Scientist: The target is a tail fiber protein from Eubacteriales, possibly just one domain of it.

Its sequence is: MDEFLIGEIIPVPYKFVPEFTLYCDGQEYPIQQFQALFALIGIRFGGNGSTTFRVPNLKGFEPNPNIRYAIVTNGIFPDRY

The starting design, a 90-residue minibinder, is: SEIEEIKRLAKVFVKEVKEEYKKHPSKKKKDKKYHPEGIDIKKWAKAFKKQTPDDKVVLLLLFVKHAFAIAESDEEAEKMLEEFLKLLEQ

Folding the sequences together gives this model.
């Protein structure tokens, strides 16, 4: 069972272009495109909170050079009862 | 203080990671696979000190997950975390 929760931080292969993830490189993204992720992380990592937010910056902490950390944008919304 | 808050969060994350890996052993196995050489704790601590407070929270969770994924016992993982926390106090 390998379902992902929105907001989960996962390691992904460097050359893989992961659908429904964003690399955790501190970049800014539009809230309108990533509303579920924004609901979970807000502007904890930056952004203006009205139109943009940022993802965490985890560059330099990868376990080996073939891996990057990515945050899941689509999947199971964590939490309910 | 910042270090006391990090220590508090570390205890919370240890509890959560232990439960997560108990419920999802395949995830533990996957996380272990990404650390074939283990964790360079000194390098992590040096880089960690330079990060923003909110990035530190995420990185602390990742450290705990990887420590418990690669260690041969919970005691070993807890010793890795203790070493990491000591380095942050320097």

What is the site like?

Colleague: The target's strands offer I9, P11, I67 and Y69, while its loops add the aromatic F4, F45 and F61 and polar residues such as D2 and N57. All the structures and binding changes here are computational predictions, not observations.

Scientist: What does H66I, in binder helix 4, do?

Colleague: Predicted affinity increases greatly, making this the working design. Histidine packs against target Y69 and hydrogen-bonds to it, whereas isoleucine only grazes it. Binder H35 takes over both interactions, perhaps as a better-placed partner, and binder S26 gains a hydrogen bond to target D2.

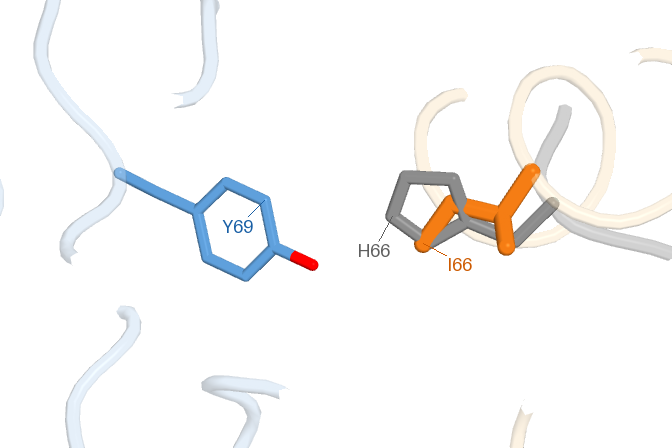
H66I beside target Y69, with the old side chain gray, the new one orange and the target blue. Dashes in these pictures mark polar contacts in a single prediction; the text follows the consensus of the predictions, so the two can differ.

Scientist: And D55F, in the same helix?

Colleague: It ranks far worse. The ring lies against target F45, P56 and N57 but gives up aspartate's hydrogen bond to the N57 backbone. Binder Q51, D54 and V58 also lose contacts, suggesting that the bulk disturbs its neighbors.

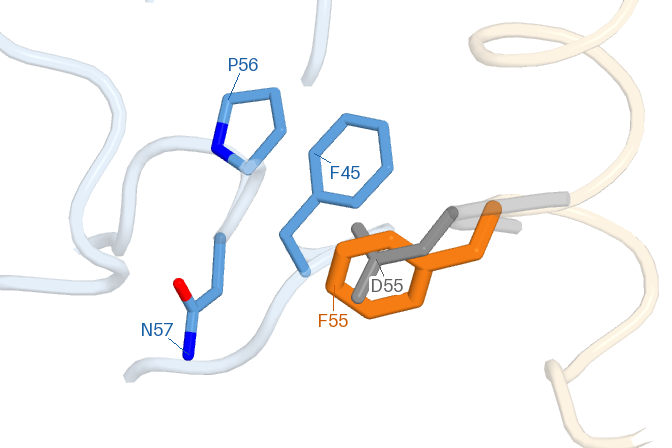
D55F with target F45, P56 and N57.

Scientist: What about A47W, in helix 3?

Colleague: It is predicted to destabilize the complex severely. Alanine rests against target F61, while tryptophan has no reliably defined position. There may be room only for something small.

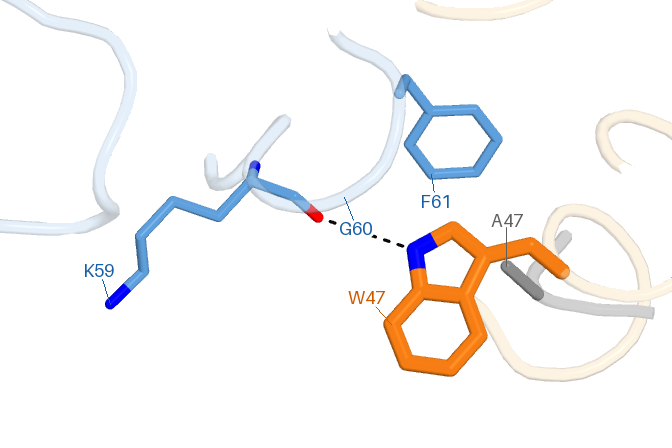
A47W with target K59, G60 and F61.

Scientist: How does K30Y, in helix 2, fare?

Colleague: It ranks better and joins the working design. Lysine only brushes target F4, I10 and P11. Tyrosine packs against F4 and P11 and hydrogen-bonds to the P11 backbone. An aromatic face probably suits those nonpolar rings better than a flexible, charged chain.

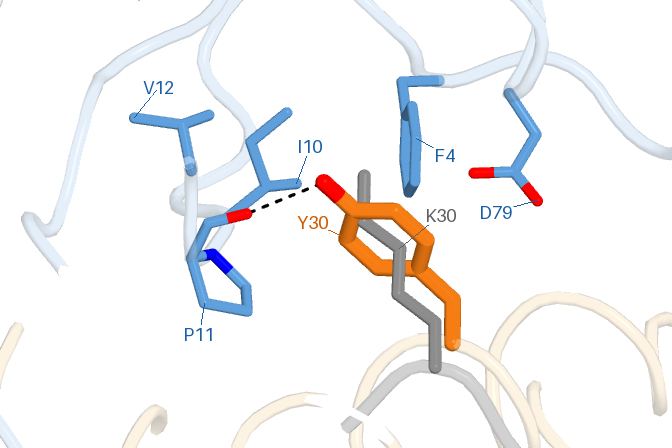
K30Y with target F4, I10, P11, V12 and D79.

Scientist: What follows from K65L, in helix 4?

Colleague: Predicted affinity decreases sharply. Lysine donates a hydrogen bond to the backbone of target I9. Leucine's side chain cannot do that, and finds no lasting contact in exchange.

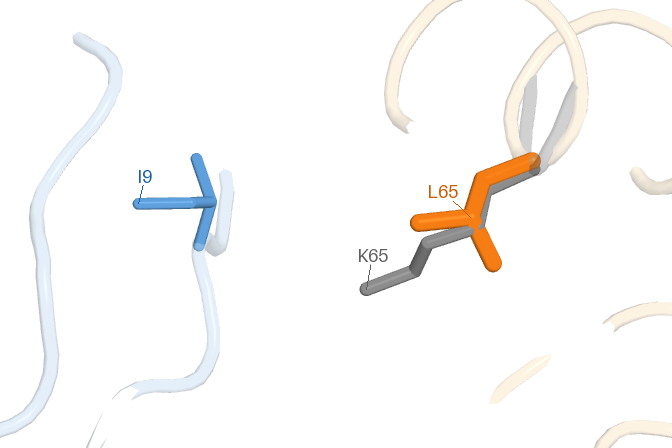
K65L with target I9.

Scientist: And Q51K, in the loop before helix 4?

Colleague: The ranking is essentially unchanged, so Q51 stays. Lysine keeps glutamine's contact with target F61 and adds hydrogen bonds to N57 and the backbones of N57 and K59. The cost of taking a charged group out of water may offset them.

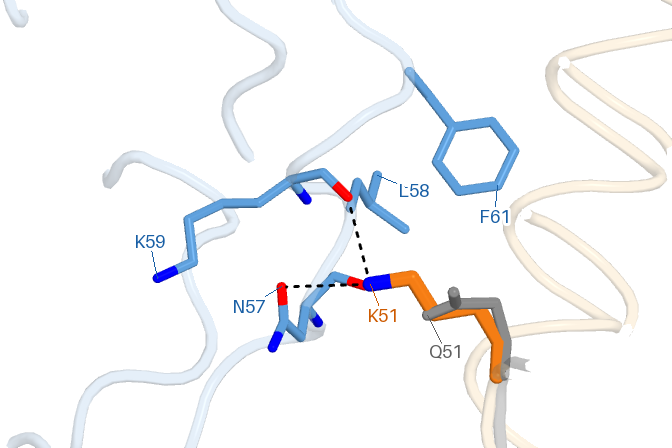
Q51K with target N57, L58, K59 and F61.

Scientist: Suppose it comes with a helix 4 mutation, as Q51K/L59A?

Colleague: That candidate outperforms the working design in silico, and both mutations are carried forward. K51 makes the same bonds, while alanine keeps leucine's contact with target F61 but loses L58. Binder A47 now reaches target G60, and binder K43 bonds to the target's E62 backbone. Since Q51K alone is neutral, L59A appears to make the difference, at least alongside K51, perhaps by letting helix 3 settle closer.

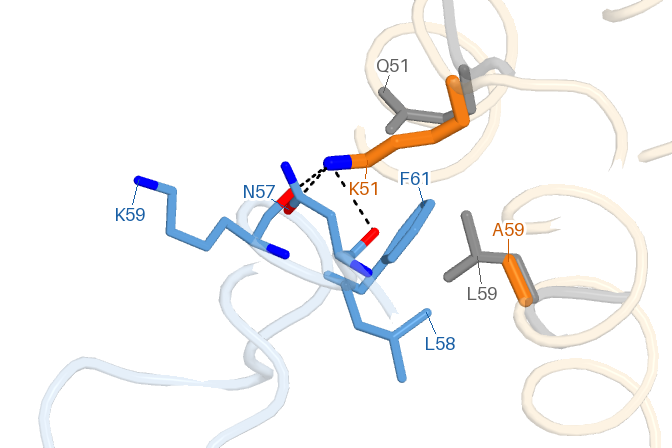
Q51K/L59A with target N57, L58, K59 and F61.

Scientist: What about H35F, in the loop after helix 2?

Colleague: It is expected to be a weaker binder. Phenylalanine retains the packing against target P11, P63 and Y69 but lacks histidine's hydrogen bond to Y69, and binder I66 loses its contact there too. The tyrosine's hydroxyl seems to want a polar partner.

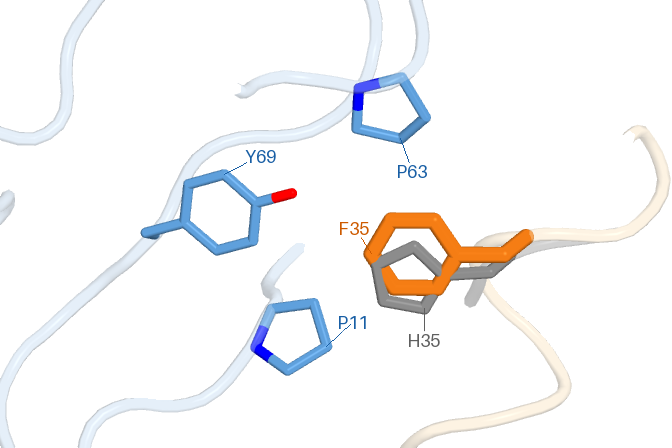
H35F with target P11, P63 and Y69.

Scientist: And K51M/A59I, in the loop and helix 4?

Colleague: It ranks much worse. Methionine still touches target F61 but drops the hydrogen bonds to N57 and K59. Isoleucine reaches target L58, while binder A47, F48 and D55 lose packing. Either lost bonds or added bulk could be responsible.

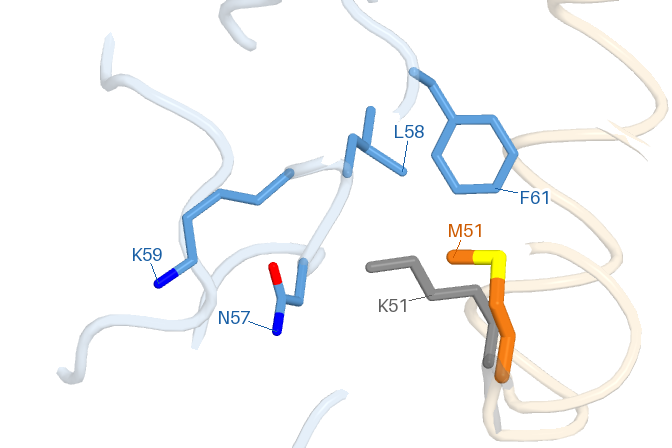
K51M with target N57, L58, K59 and F61.

Scientist: How does D55N, in helix 4, compare?

Colleague: Predicted affinity holds about level, and D55 stays. Asparagine preserves the packing and backbone hydrogen bond at target N57 and also touches F45, so the negative charge looks dispensable.

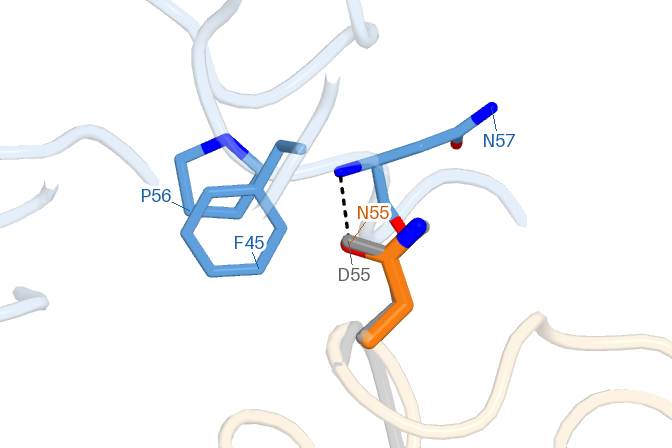
D55N with target F45, P56 and N57.

Scientist: What does S26K/Y30K do in helix 2?

Colleague: It is predicted to destabilize the complex greatly. Binder K26 loses serine's hydrogen bond to target D2. K30 merely skims target D2 and F4, giving up tyrosine's ring packing and its bond to P11. Undoing K30Y probably contributes, though the two effects aren't separated.

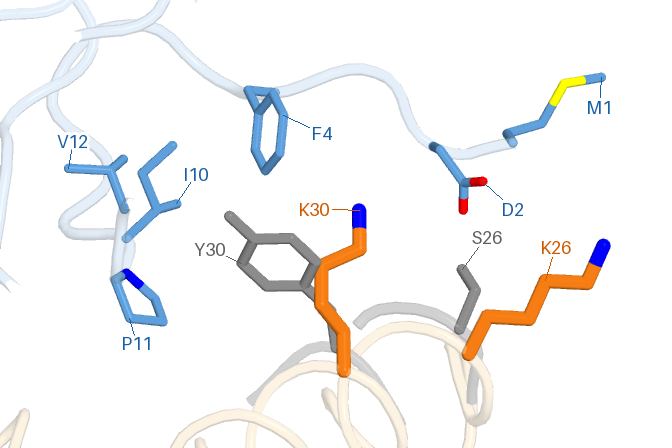
S26K/Y30K with target M1, D2, F4, I10, P11 and V12.

Scientist: And S26Y/F48I, across helices 2 and 3?

Colleague: It ranks about the same and isn't kept. Tyrosine trades the hydrogen bond to target D2 for packing against D2 and E3 and a bond to the E3 backbone. Isoleucine, like phenylalanine, touches target F61. These may be roughly even exchanges.

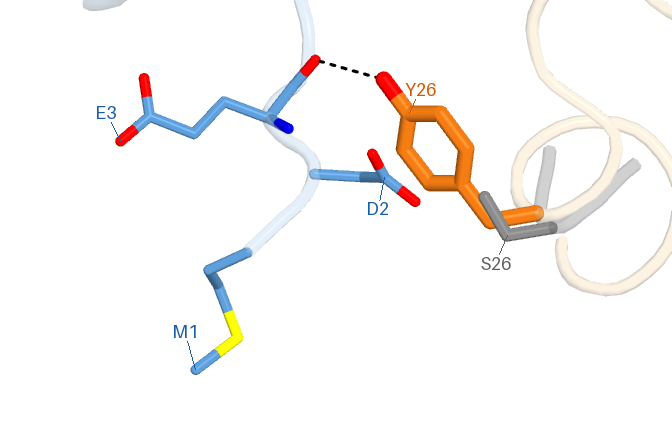
S26Y with target M1, D2 and E3.

Scientist: What about S26D/Y34P, both in helix 2?

Colleague: That candidate underperforms in silico. Aspartate loses the bond to target D2, whose like charge may repel it. Proline keeps tyrosine's contacts with target P11 and I67 but loses P13, and may distort the helix. Either mutation could be at fault.

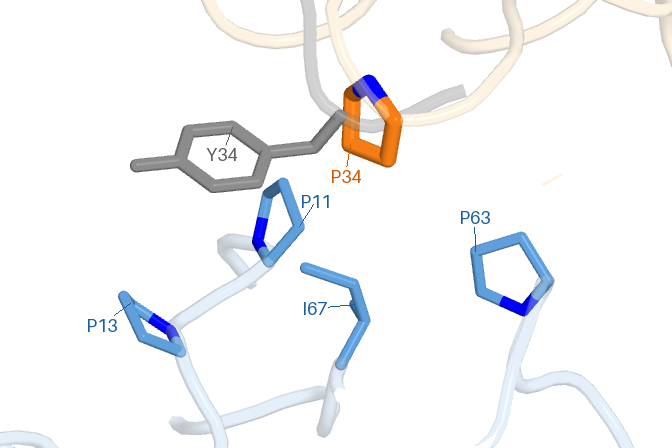
Y34P with target P11, P13, P63 and I67.

Scientist: How about K43A, in helix 3?

Colleague: Predicted affinity hardly moves, and K43 stays. Alanine loses the hydrogen bond to the backbone of target E62 and has no steady contact, suggesting that this bond contributes little.

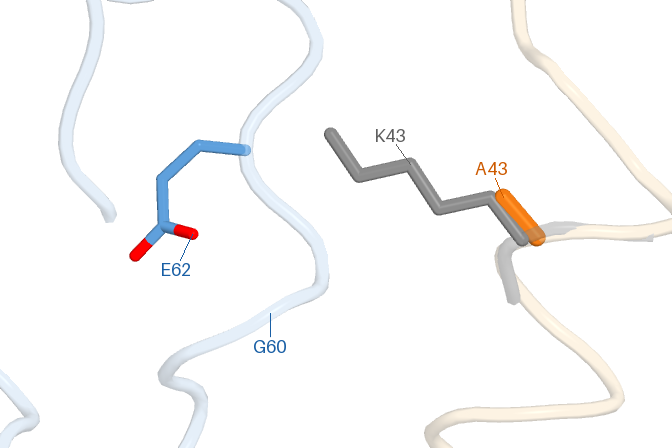
K43A with target G60 and E62.

Scientist: And Y30F, in helix 2?

Colleague: It roughly ties with the working design, which keeps Y30. Phenylalanine loses the backbone bond to target P11 but still lies against F4 and P11, adding M1. The ring therefore seems more important than the hydroxyl.

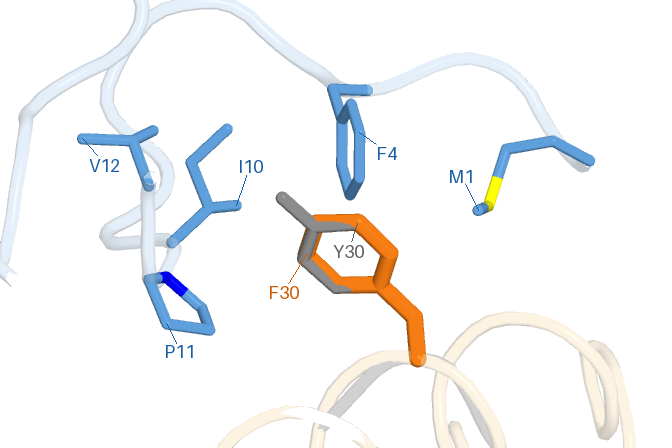
Y30F with target M1, F4, I10, P11 and V12.

Scientist: What happens with L62F/I66W, in helix 4?

Colleague: It is expected to be a far weaker binder. Phenylalanine touches target I9 and Y69 as leucine does, and tryptophan keeps the Y69 packing while adding P11 and a hydrogen bond to Y69. However, binder H35 loses its packing against both, and binder S26 its bond to target D2. The larger rings may crowd H35, though neither is tested alone.

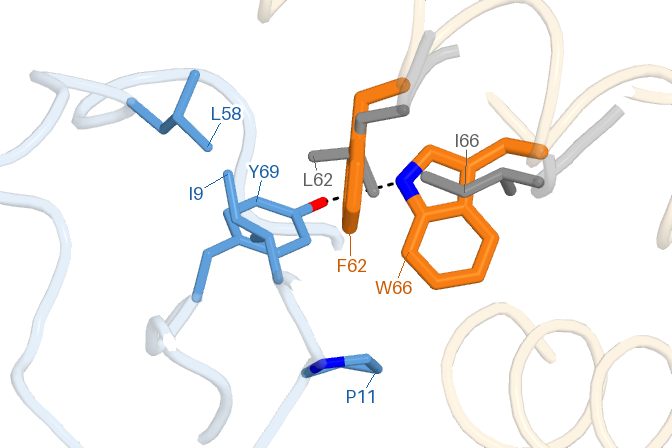
L62F/I66W with target I9, P11, L58 and Y69.

Scientist: And F48Q/D54E, in helices 3 and 4?

Colleague: The ranking is similar, so neither is adopted. Glutamine maintains the contact with target F61. Glutamate still rests against target R44 and F45 and adds a salt bridge to R44, possibly offset by contacts lost at binder A47 and K51.

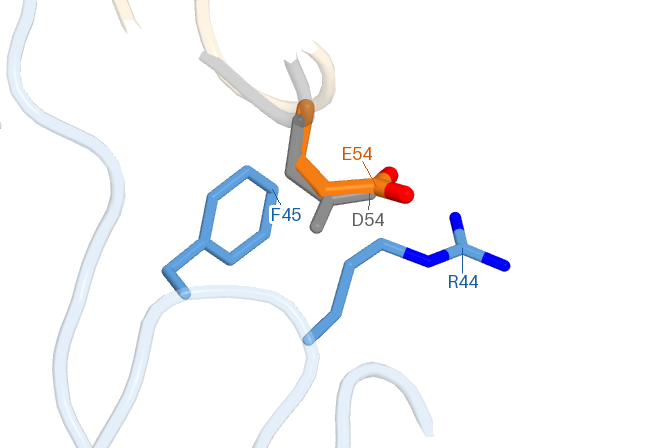
D54E with target R44 and F45.

Scientist: What about K43S/D55E, in those same helices?

Colleague: Predicted affinity is about unchanged, and the working design stands. Serine loses the backbone bond to target E62. Glutamate keeps the one to target N57 and extends its packing to F45 and P56. Phenylalanine at binder position 55 covers the same residues, so the hydrogen bond may be what distinguishes them.

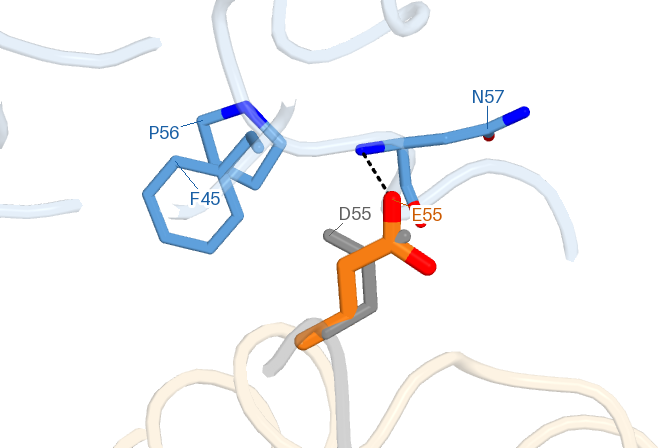
D55E with target F45, P56 and N57.

Scientist: Which candidate is best overall?

Colleague: The one carrying K30Y/Q51K/L59A/H66I, which ranks far better than the start and has a confidently predicted interface.

Its sequence is: SEIEEIKRLAKVFVKEVKEEYKKHPSKKKYDKKYHPEGIDIKKWAKAFKKKTPDDKVVALLLFVKIAFAIAESDEEAEKMLEEFLKLLEQ

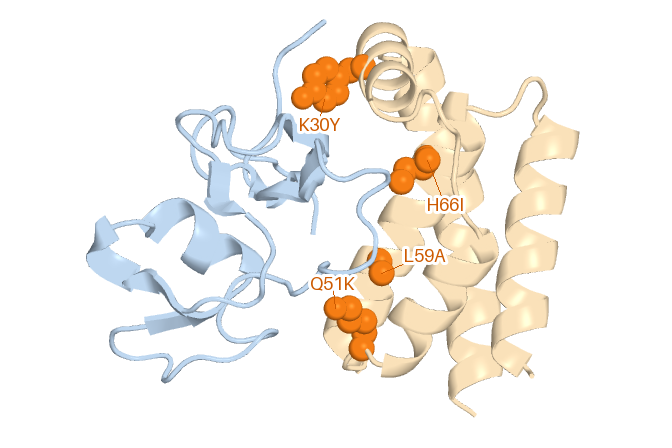
The whole final complex, with the target pale blue, the binder pale orange and the side chains that differ from the start as orange spheres.

Scientist: So what does this target want from a binder?

Colleague: The predictions favor an aromatic ring at binder position 30 against target F4 and P11. Around target Y69, they favor binder H35 as the hydrogen-bond partner, with aliphatic L62 and I66 alongside. Near target F61, they prefer small residues at binder positions 47 and 59, the latter together with K51. Exposed target backbone appears to want polar partners: binder K65 for I9, and aspartate, asparagine or glutamate at 55 for N57.

Binder positions 43, 48 and 54 tolerate the substitutions tried. The predictions argue against bulk at 47, large rings at 62 and 66 together, and nonpolar replacements for the hydrogen-bonding side chains at 35, 55 and 65.